Side-chain replacements in a minibinder against a minor tail protein

A tyrosine on one strand of the target, a minor tail protein, lies where several nonpolar side chains of an 82-residue minibinder converge.

Target sequence: MTIAVNATKEALAAAYAGQATHASLHTGNPGTTGANEVSGGGYARKPLTWTPGASDGATAAAQVEFDVPAGTYTHVGLWSALTGGVFVDLYDIPTDIVMSVAGKIRVTPTYTQS

Starting binder: MSSRLIPVKAPDGEVLARIYMSPGDASMEYEEDGRTYRRRARTLRALLAKFPSRRRVRMRIRIIAEEDGEERVYEIEIEVEN

This is the structural model for those sequences.
């Protein structure tokens, strides 16, 4: 039982990482469907490479970099695919990121089950 | 839109739980002591915080916005505890 309990937190983190395979940017609340995703300006979703951490149901994705047009970015989204797919989750950016010109946004997400 | 079946597997390949996911709705089914349990939540992170003995999820993201050679750093942490 104790061994199965420890493997379970790592298995749960792996299940999350297996679904959250791509990151996106949004200019408004994505809701449950991933609405308001950025378009144009060289923007595309970026694949996430998750690596299990050294400890305790942790996993971390390598940094990914978006090319973005000028705009206001309010959320980072997580998706199951490069295009289409299931909208898995989001981060609400508490202070909107305002880009007055085209630029770069880099994101480095982590997930820990405990 | 149909749900996705996501097995939660132990390292030896044993299926510990099954997750059924669709937009705005996530559920899991697992067995313990010969009984089947079901849990439901609106998001995958909230669902995974309901798994027995694994009741906490922490998500962090570091964001760097680069514009005209200047960088701004944002850090967000989300915690679900059930």
């Amino acid at each position: 039982m104790t061994i199965a309990v420890n493997a379970t937190k790592e298995a749960l983190a792996a299940a999350y990482a297996g679904q959250a395979t791509h990151a996106s940017l949004h200019t408004g609340n994505p809701g449950t469907t991933g609405a308001n995703e950025v378009s144009g300006g060289g923007y595309a979703r970026k694949p996430l490479t998750w690596t299990p951490g050294a400890s305790d149901g942790a996993t971390a994705a390598a940094q990914v970099e978006f090319d973005v047009p000028a705009g206001t970015y309010t959320h980072v989204g997580l998706w199951s695919a490069l295009t289409g797919g299931v909208f898995v989750d989001l981060y609400d950016i508490p202070t909107d990121i305002v880009m007055s010109v085209a630029g770069k946004i880099r994101v480095t997400p982590t997930y820990t089950q405990s | 839109m149909s749900s996705r079946l996501i097995p939660v597997k132990a390292p030896d390949g044993e299926v510990l739980a099954r997750i059924y996911m669709s937009p705005g709705d996530a559920s899991m089914e697992y067995e313990e002591d010969g009984r089947t349990y079901r849990r439901r939540a609106r998001t995958l992170r909230a669902l995974l915080a309901k798994f027995p003995s694994r009741r906490r999820v922490r998500m962090r993201i570091r964001i760097i916005a680069e514009e005209d050679g200047e960088e701004r750093v944002y850090e967000i942490e989300i915690e679900v505890e059930n």

That residue is target Tyr91, met by binder Met59, Ile61 and Ile78. Nearby, the binder's fifth strand pairs with the target's last strand, from Lys104 to Ser114, while the binder's helix rests against target Leu12, Tyr16 and Val88. All structures and binding effects here are computed rather than measured. Each trial modifies the running best, initially the starting binder. Replaced residues always belong to the binder, and the residues they touch belong to the target.

Trial 1. Glu67Arg and Asp68Asn alter the end of the fifth strand, where Glu67 touches Met99 and hydrogen-bonds to the Ser100 and Val101 backbone, and Asp68 grazes Val101. The pair leaves predicted affinity about unchanged and is not kept. Arg67 still meets Met99 and Val101 and bonds to Ser100, suggesting that negative charge is dispensable here.

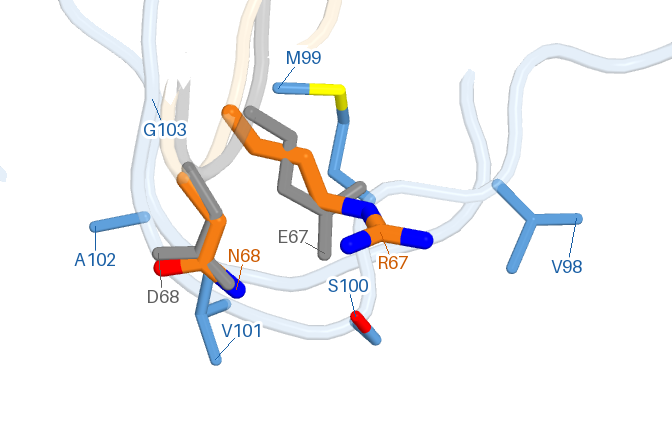
Glu67Arg and Asp68Asn near target Met99, Ser100 and Val101, with old side chains gray, new ones orange and target residues blue. Throughout, dashed lines are the polar contacts of just the one model drawn; only those that persist from model to model count as bonds in the text.

Trial 2. Leu48Ala shortens a helix residue lying against Leu12 and Tyr16, and Glu67Ala shortens the glutamate beside Met99 to Val101. Predicted affinity is severely compromised. Ala48 keeps only a backbone bond to Gln113, and Ala67 scarcely reaches the target. Lost packing is the likely cause, though either site could be responsible.

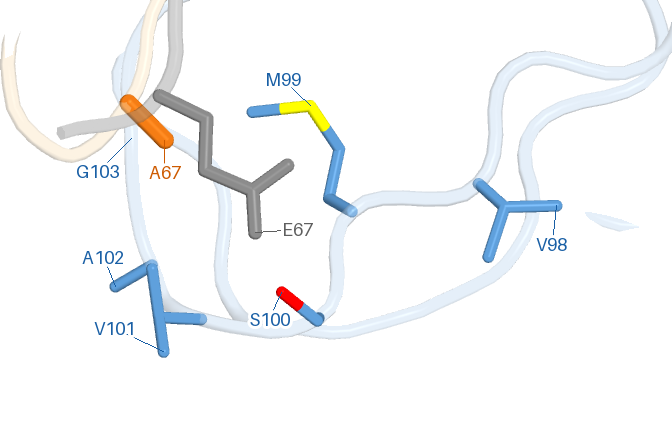
Glu67Ala beside target Val98 to Gly103.

Trial 3. Gly24Glu changes a loop glycine brushing Thr32, and Ile78Lys a sixth-strand residue against Tyr91. The modelled complex seems more loosely bound. Glu24 finds no stable partner, while Lys78 still touches Tyr91. The cost may come from restricting the loop or from bringing charge to a nonpolar contact.

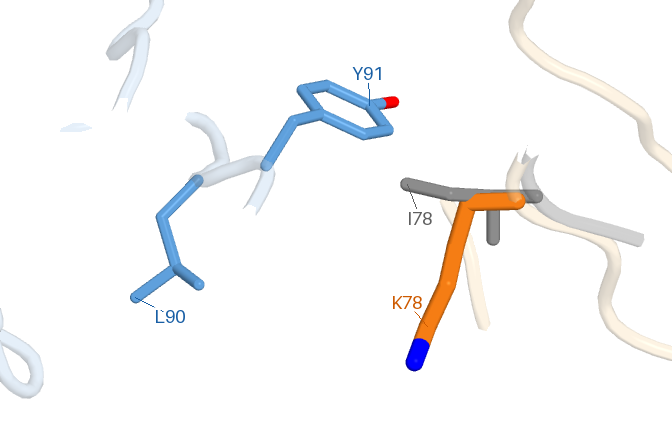
Ile78Lys with target Leu90 and Tyr91.

Trial 4. Arg60Lys changes a residue whose backbone bonds to Tyr91 and Thr110, and Asp68Leu one at the fringe of Val101. The target is expected to find this an essentially unchanged partner, so the running best stands. Lys60 keeps the Thr110 pairing but loses the Tyr91 bond, and Leu68 settles against Val101, apparently for little net gain.

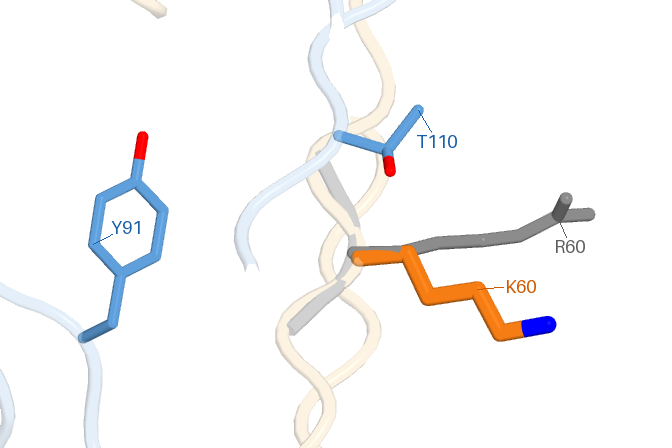
Arg60Lys with target Tyr91 and Thr110.

Trial 5. Pro11Met replaces a loop proline grazing Ala7, and Glu66Trp a glutamate that pairs with the Lys104 backbone and forms a salt bridge with Arg106. Together they sharply lower predicted affinity. No reliable binding arrangement emerges, so contacts cannot explain the loss. A loosened loop or the bulky indole might contribute.

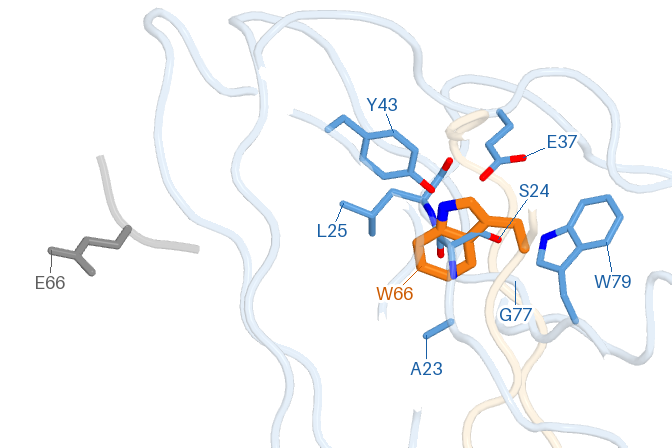
Glu66Trp laid onto the earlier design's pose, with target residues including Tyr43 and Trp79.

Trial 6. Ile61Arg changes a side chain nestled among Val76, Tyr91, Val107 and Pro109, and Glu67Pro the one bonded to Ser100 and Val101. Computed affinity is badly compromised, and the binder cannot be placed with confidence. Burying charge in that nonpolar pocket is probably costly, and proline may also distort the end of the strand.

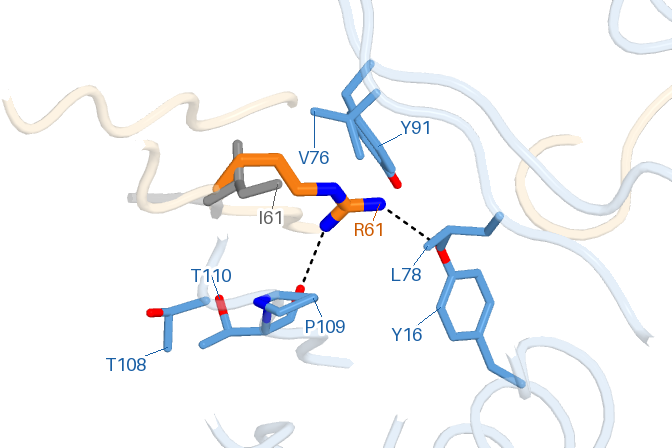
Ile61Arg among target Val76, Tyr91 and Pro109.

Trial 7. Glu67Arg, beside Met99 to Val101, now comes with Ile76Val, which trims a residue resting on Pro94. The predicted complex seems about as tightly bound, and neither is carried forward. Arg67 retains Met99 and Val101 and bonds to the Val98 backbone, while Val76 meets Tyr91. The new contacts seem to substitute for the old.

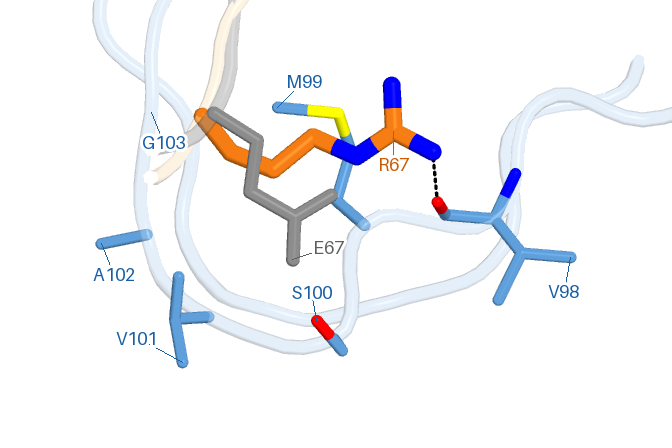
Glu67Arg beside target Val98, Met99 and Val101.

Trial 8. Arg54Gly removes a loop side chain touching Val5, Lys9, Leu12 and Gln113, and Met59Phe enlarges one among Tyr16, Asp89, Tyr91 and Tyr111. The target is predicted to find this much the same partner, and the pair is set aside. Phe59 reaches further, to Trp50, Leu78 and Pro109, while Gly54 keeps just its backbone bond to Gln113. A gain and a loss may cancel.

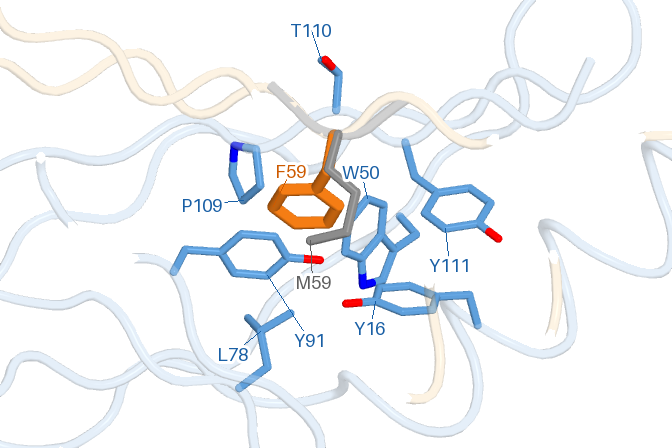
Met59Phe among target Tyr16, Trp50, Leu78, Tyr91 and Tyr111.

Trial 9. Lys9Tyr changes a first-strand residue skimming Ala11, and Ile76Tyr the residue on Pro94. This lowers predicted affinity greatly. Tyr9 remains peripheral and Tyr76 touches Ile93 and Pro94, but binder Phe51 and Arg54 both lose target Leu12. One of the added rings may shift the binder's seating on the target helix.

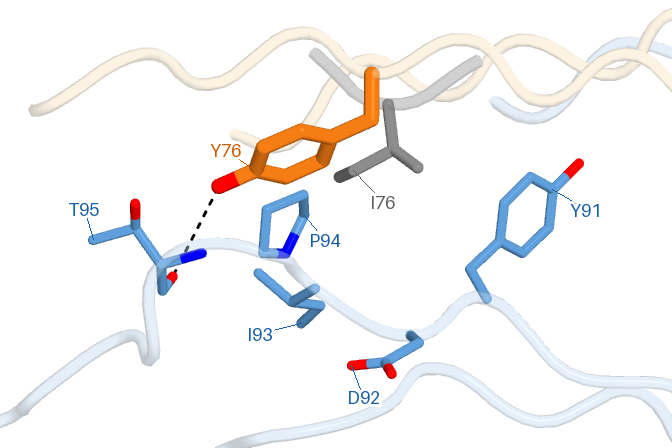
Ile76Tyr beside target Tyr91 to Thr95.

Trial 10. Met59Leu alters the residue among Tyr16, Asp89, Tyr91 and Tyr111, and Glu67Val the one along Met99 to Val101. Modelled affinity is essentially unaltered, and the starting binder remains the running best. Leu59 keeps the tyrosines, and Val67 touches only Met99, suggesting that the glutamate's hydrogen bonds are not essential.

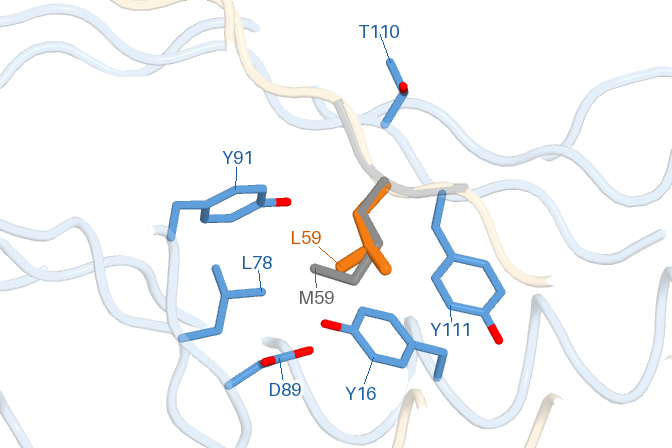
Met59Leu among target Tyr16, Tyr91 and Tyr111.

Trial 11. Pro23Ser replaces a loop proline just reaching Thr32, and Arg45Lys a helix arginine that forms a salt bridge with Asp89 and bonds to the Leu90 backbone. The modelled complex seems more tightly bound, and this becomes the running best. Lys45 preserves both interactions, and Ser23 lies against Phe87 and bonds to its backbone. Binder Gly24 and Leu44 gain backbone bonds to target Thr32 and Val88, respectively. Removing the proline plausibly lets the loop settle, although neither replacement is tested alone.

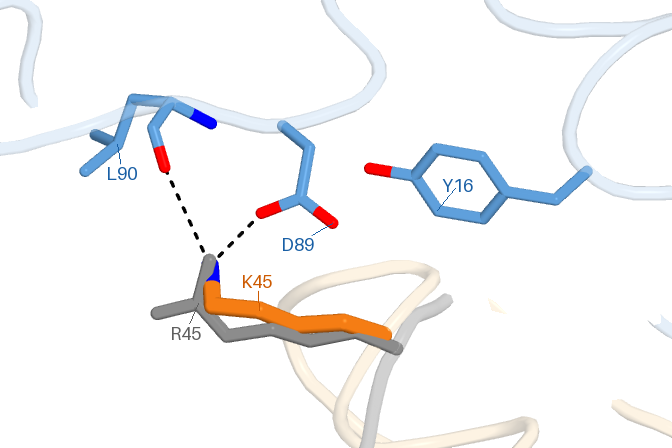
Arg45Lys with target Tyr16, Asp89 and Leu90.

Trial 12. Val8Tyr enlarges a residue against Ala11 and Leu12, and Ala10Ile one lightly touching Ala11. The target is expected to find this a far looser partner. There is no dependable pose to inspect, but the space against the target helix is probably too tight for the added bulk.

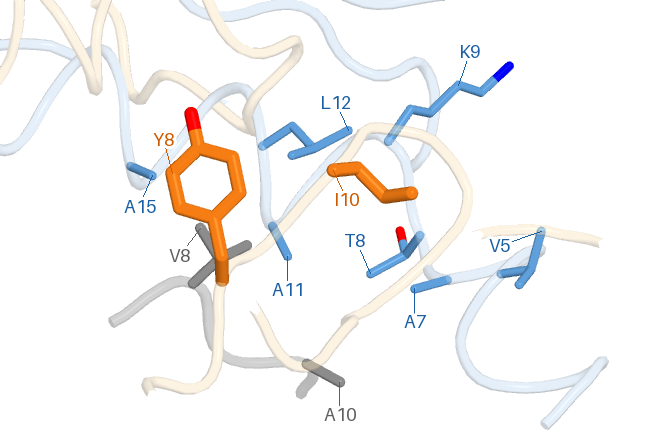
Val8Tyr and Ala10Ile laid onto the earlier design's pose, near target Thr8, Ala11 and Leu12.

Trial 13. Arg56Met and Arg60Val replace arginines whose backbones pair with Ser114 and Thr110, respectively. They keep predicted affinity about level and are not adopted. Both pairings persist, as one might expect where contact runs through the main chain.

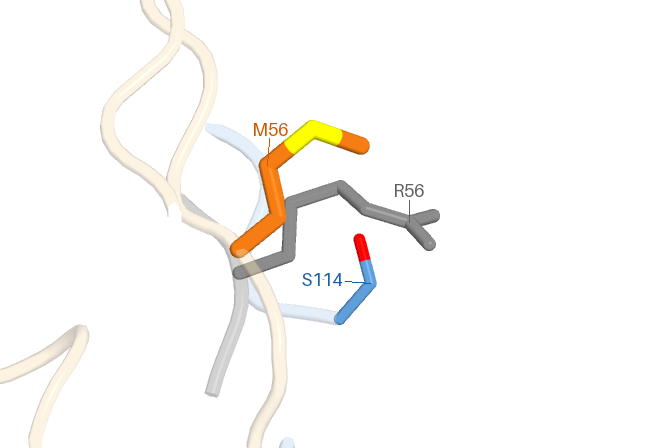
Arg56Met beside target Ser114.

Trial 14. Asp33Val changes a loop residue with no lasting target contact, and Ile76Phe one that now rests on Ile93. Predicted affinity is heavily compromised. Val33 remains uninvolved and Phe76 spreads across Tyr91 to Pro94, yet binder Met21, Thr43 and Leu44 lose contact with target Val86, Asp89 and Gln19, respectively. As with tyrosine, a ring at position 76 may disturb the fit elsewhere, though Val33 could affect the binder's fold.

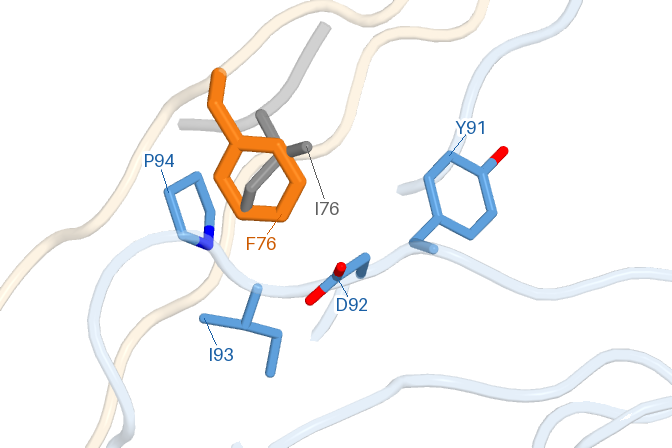
Ile76Phe against target Tyr91 to Pro94.

Trial 15. Ser23Val replaces the serine bonded to Phe87, and Val57Asn a valine against Tyr111. The computed complex seems more loosely bound. Asn57 adds a hydrogen bond to Tyr111, but Val23 leaves Phe87, binder Gly24 loses Thr32, and binder Lys45 loses its bridge to Asp89. This points to a role for the serine hydroxyl without isolating it.

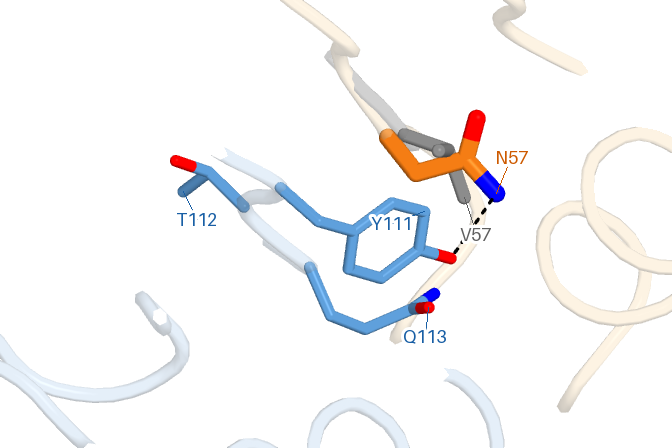
Val57Asn with target Tyr111, Thr112 and Gln113.

Trial 16. Arg60Thr changes the residue paired with Thr110, and Glu66Tyr the one paired with Lys104 and bridged to Arg106. The target is predicted to find this a tighter partner, and it becomes the running best. Thr60 adds a side-chain hydrogen bond to Thr110 and a backbone bond to Tyr91. Tyr66 gives up the salt bridge and lies along Lys104. Both residue types suit strands and may steady the pairing, but their contributions cannot be separated.

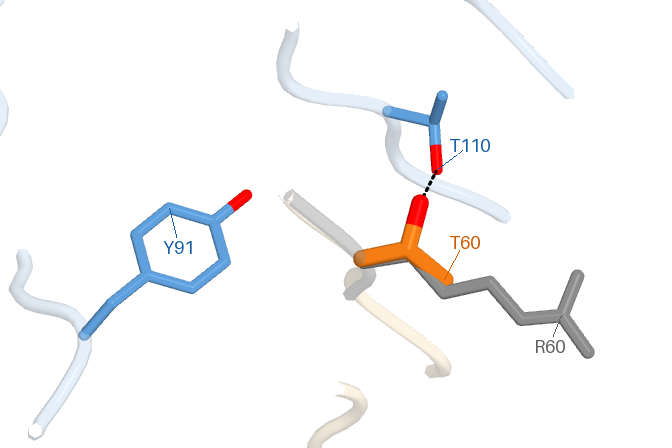
Arg60Thr with target Tyr91 and Thr110.

Trial 17. Arg42Lys alters a loop residue brushing Thr32, and Leu48Glu the leucine against Leu12 and Tyr16. They lower predicted affinity steeply, leaving no trustworthy pose. Since the lysine is a conservative, peripheral change, a carboxylate in the nonpolar patch is the likelier cause.

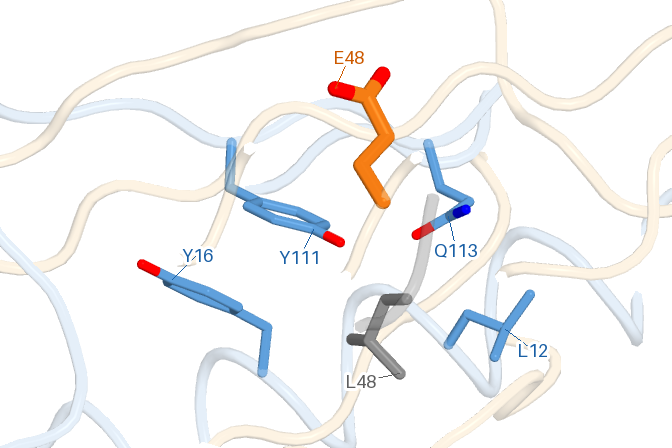
Leu48Glu laid onto the earlier design's pose, near target Leu12, Tyr16, Tyr111 and Gln113.

Trial 18. Val57Arg changes the valine on Tyr111, and Glu67Ala the glutamate bonded to Ser100 and Val101. Expected affinity is severely compromised, with no convincing arrangement to read contacts from. Arginine may fit poorly against Tyr111, but Glu67Ala also accompanies the large drop in trial 2 and could share the blame.

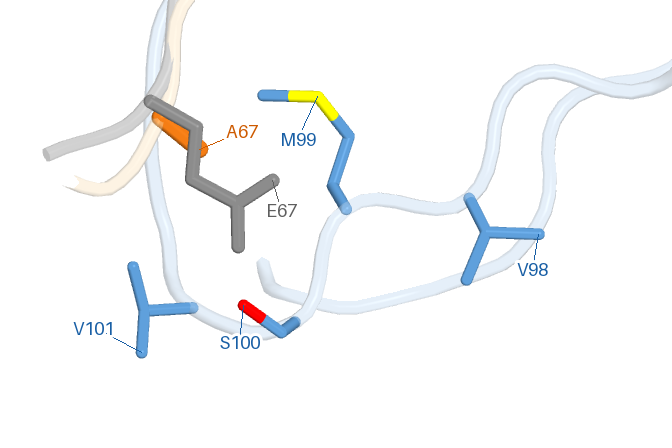
Glu67Ala beside target Val98 to Val101.

Trial 19. Leu44Tyr enlarges a helix residue among Tyr16, Gln19 and Val88, and Thr60Asn replaces the threonine bonded to Thr110. The modelled complex seems far more loosely bound. Tyr44 reaches the Ala15 backbone but loses its backbone pairing with Val88, binder Lys45 loses Leu90, and Asn60 lacks the side-chain bond to Thr110. The ring may displace the helix while the strand loses support.

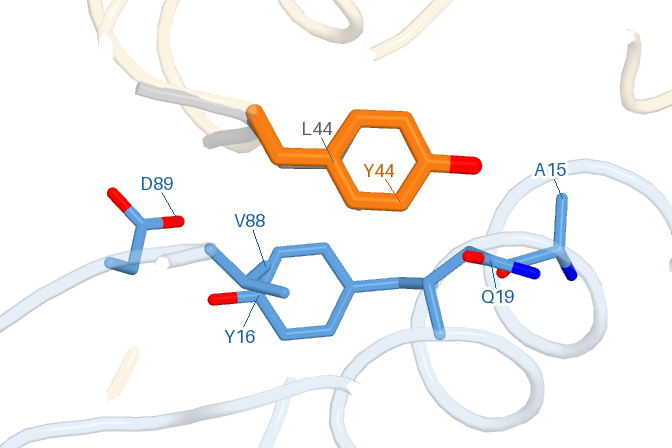
Leu44Tyr among target Ala15, Tyr16, Gln19 and Val88.

The overall best is the design from trial 16, carrying Pro23Ser, Arg45Lys, Arg60Thr and Glu66Tyr. It is predicted to bind far better than the starting binder, through a confidently modelled interface.

Final binder: MSSRLIPVKAPDGEVLARIYMSSGDASMEYEEDGRTYRRRARTLKALLAKFPSRRRVRMTIRIIAYEDGEERVYEIEIEVEN

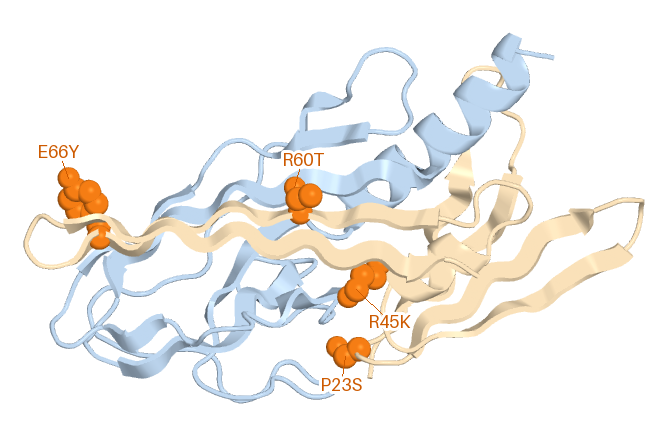
The whole final complex, with the target pale blue, the binder pale orange and side chains that differ from the start as orange spheres.

The predictions favor a binder whose residues 56 to 66 pair with the target's last strand, backed by well-fitted nonpolar side chains. Binder Ile61 fills the pocket by target Tyr91, Val57 covers target Tyr111, and Val8, Leu44 and Leu48 meet the target helix. Binder position 59 accepts methionine, leucine or phenylalanine in the combinations tried.

Around this core, they favor binder serine 23 with lysine 45, engaging target Phe87 to Leu90, and binder threonine 60 with tyrosine 66, engaging target Thr110 and Lys104. Binder position 67 tolerates glutamate, arginine or valine. Because all replacements come in pairs, the cautions are inferences: in the binder, avoid charge at 24, 48, 57, 61 and 78, aromatic rings at 8, 44 and 76, alanine at 48, and alanine or proline at 67.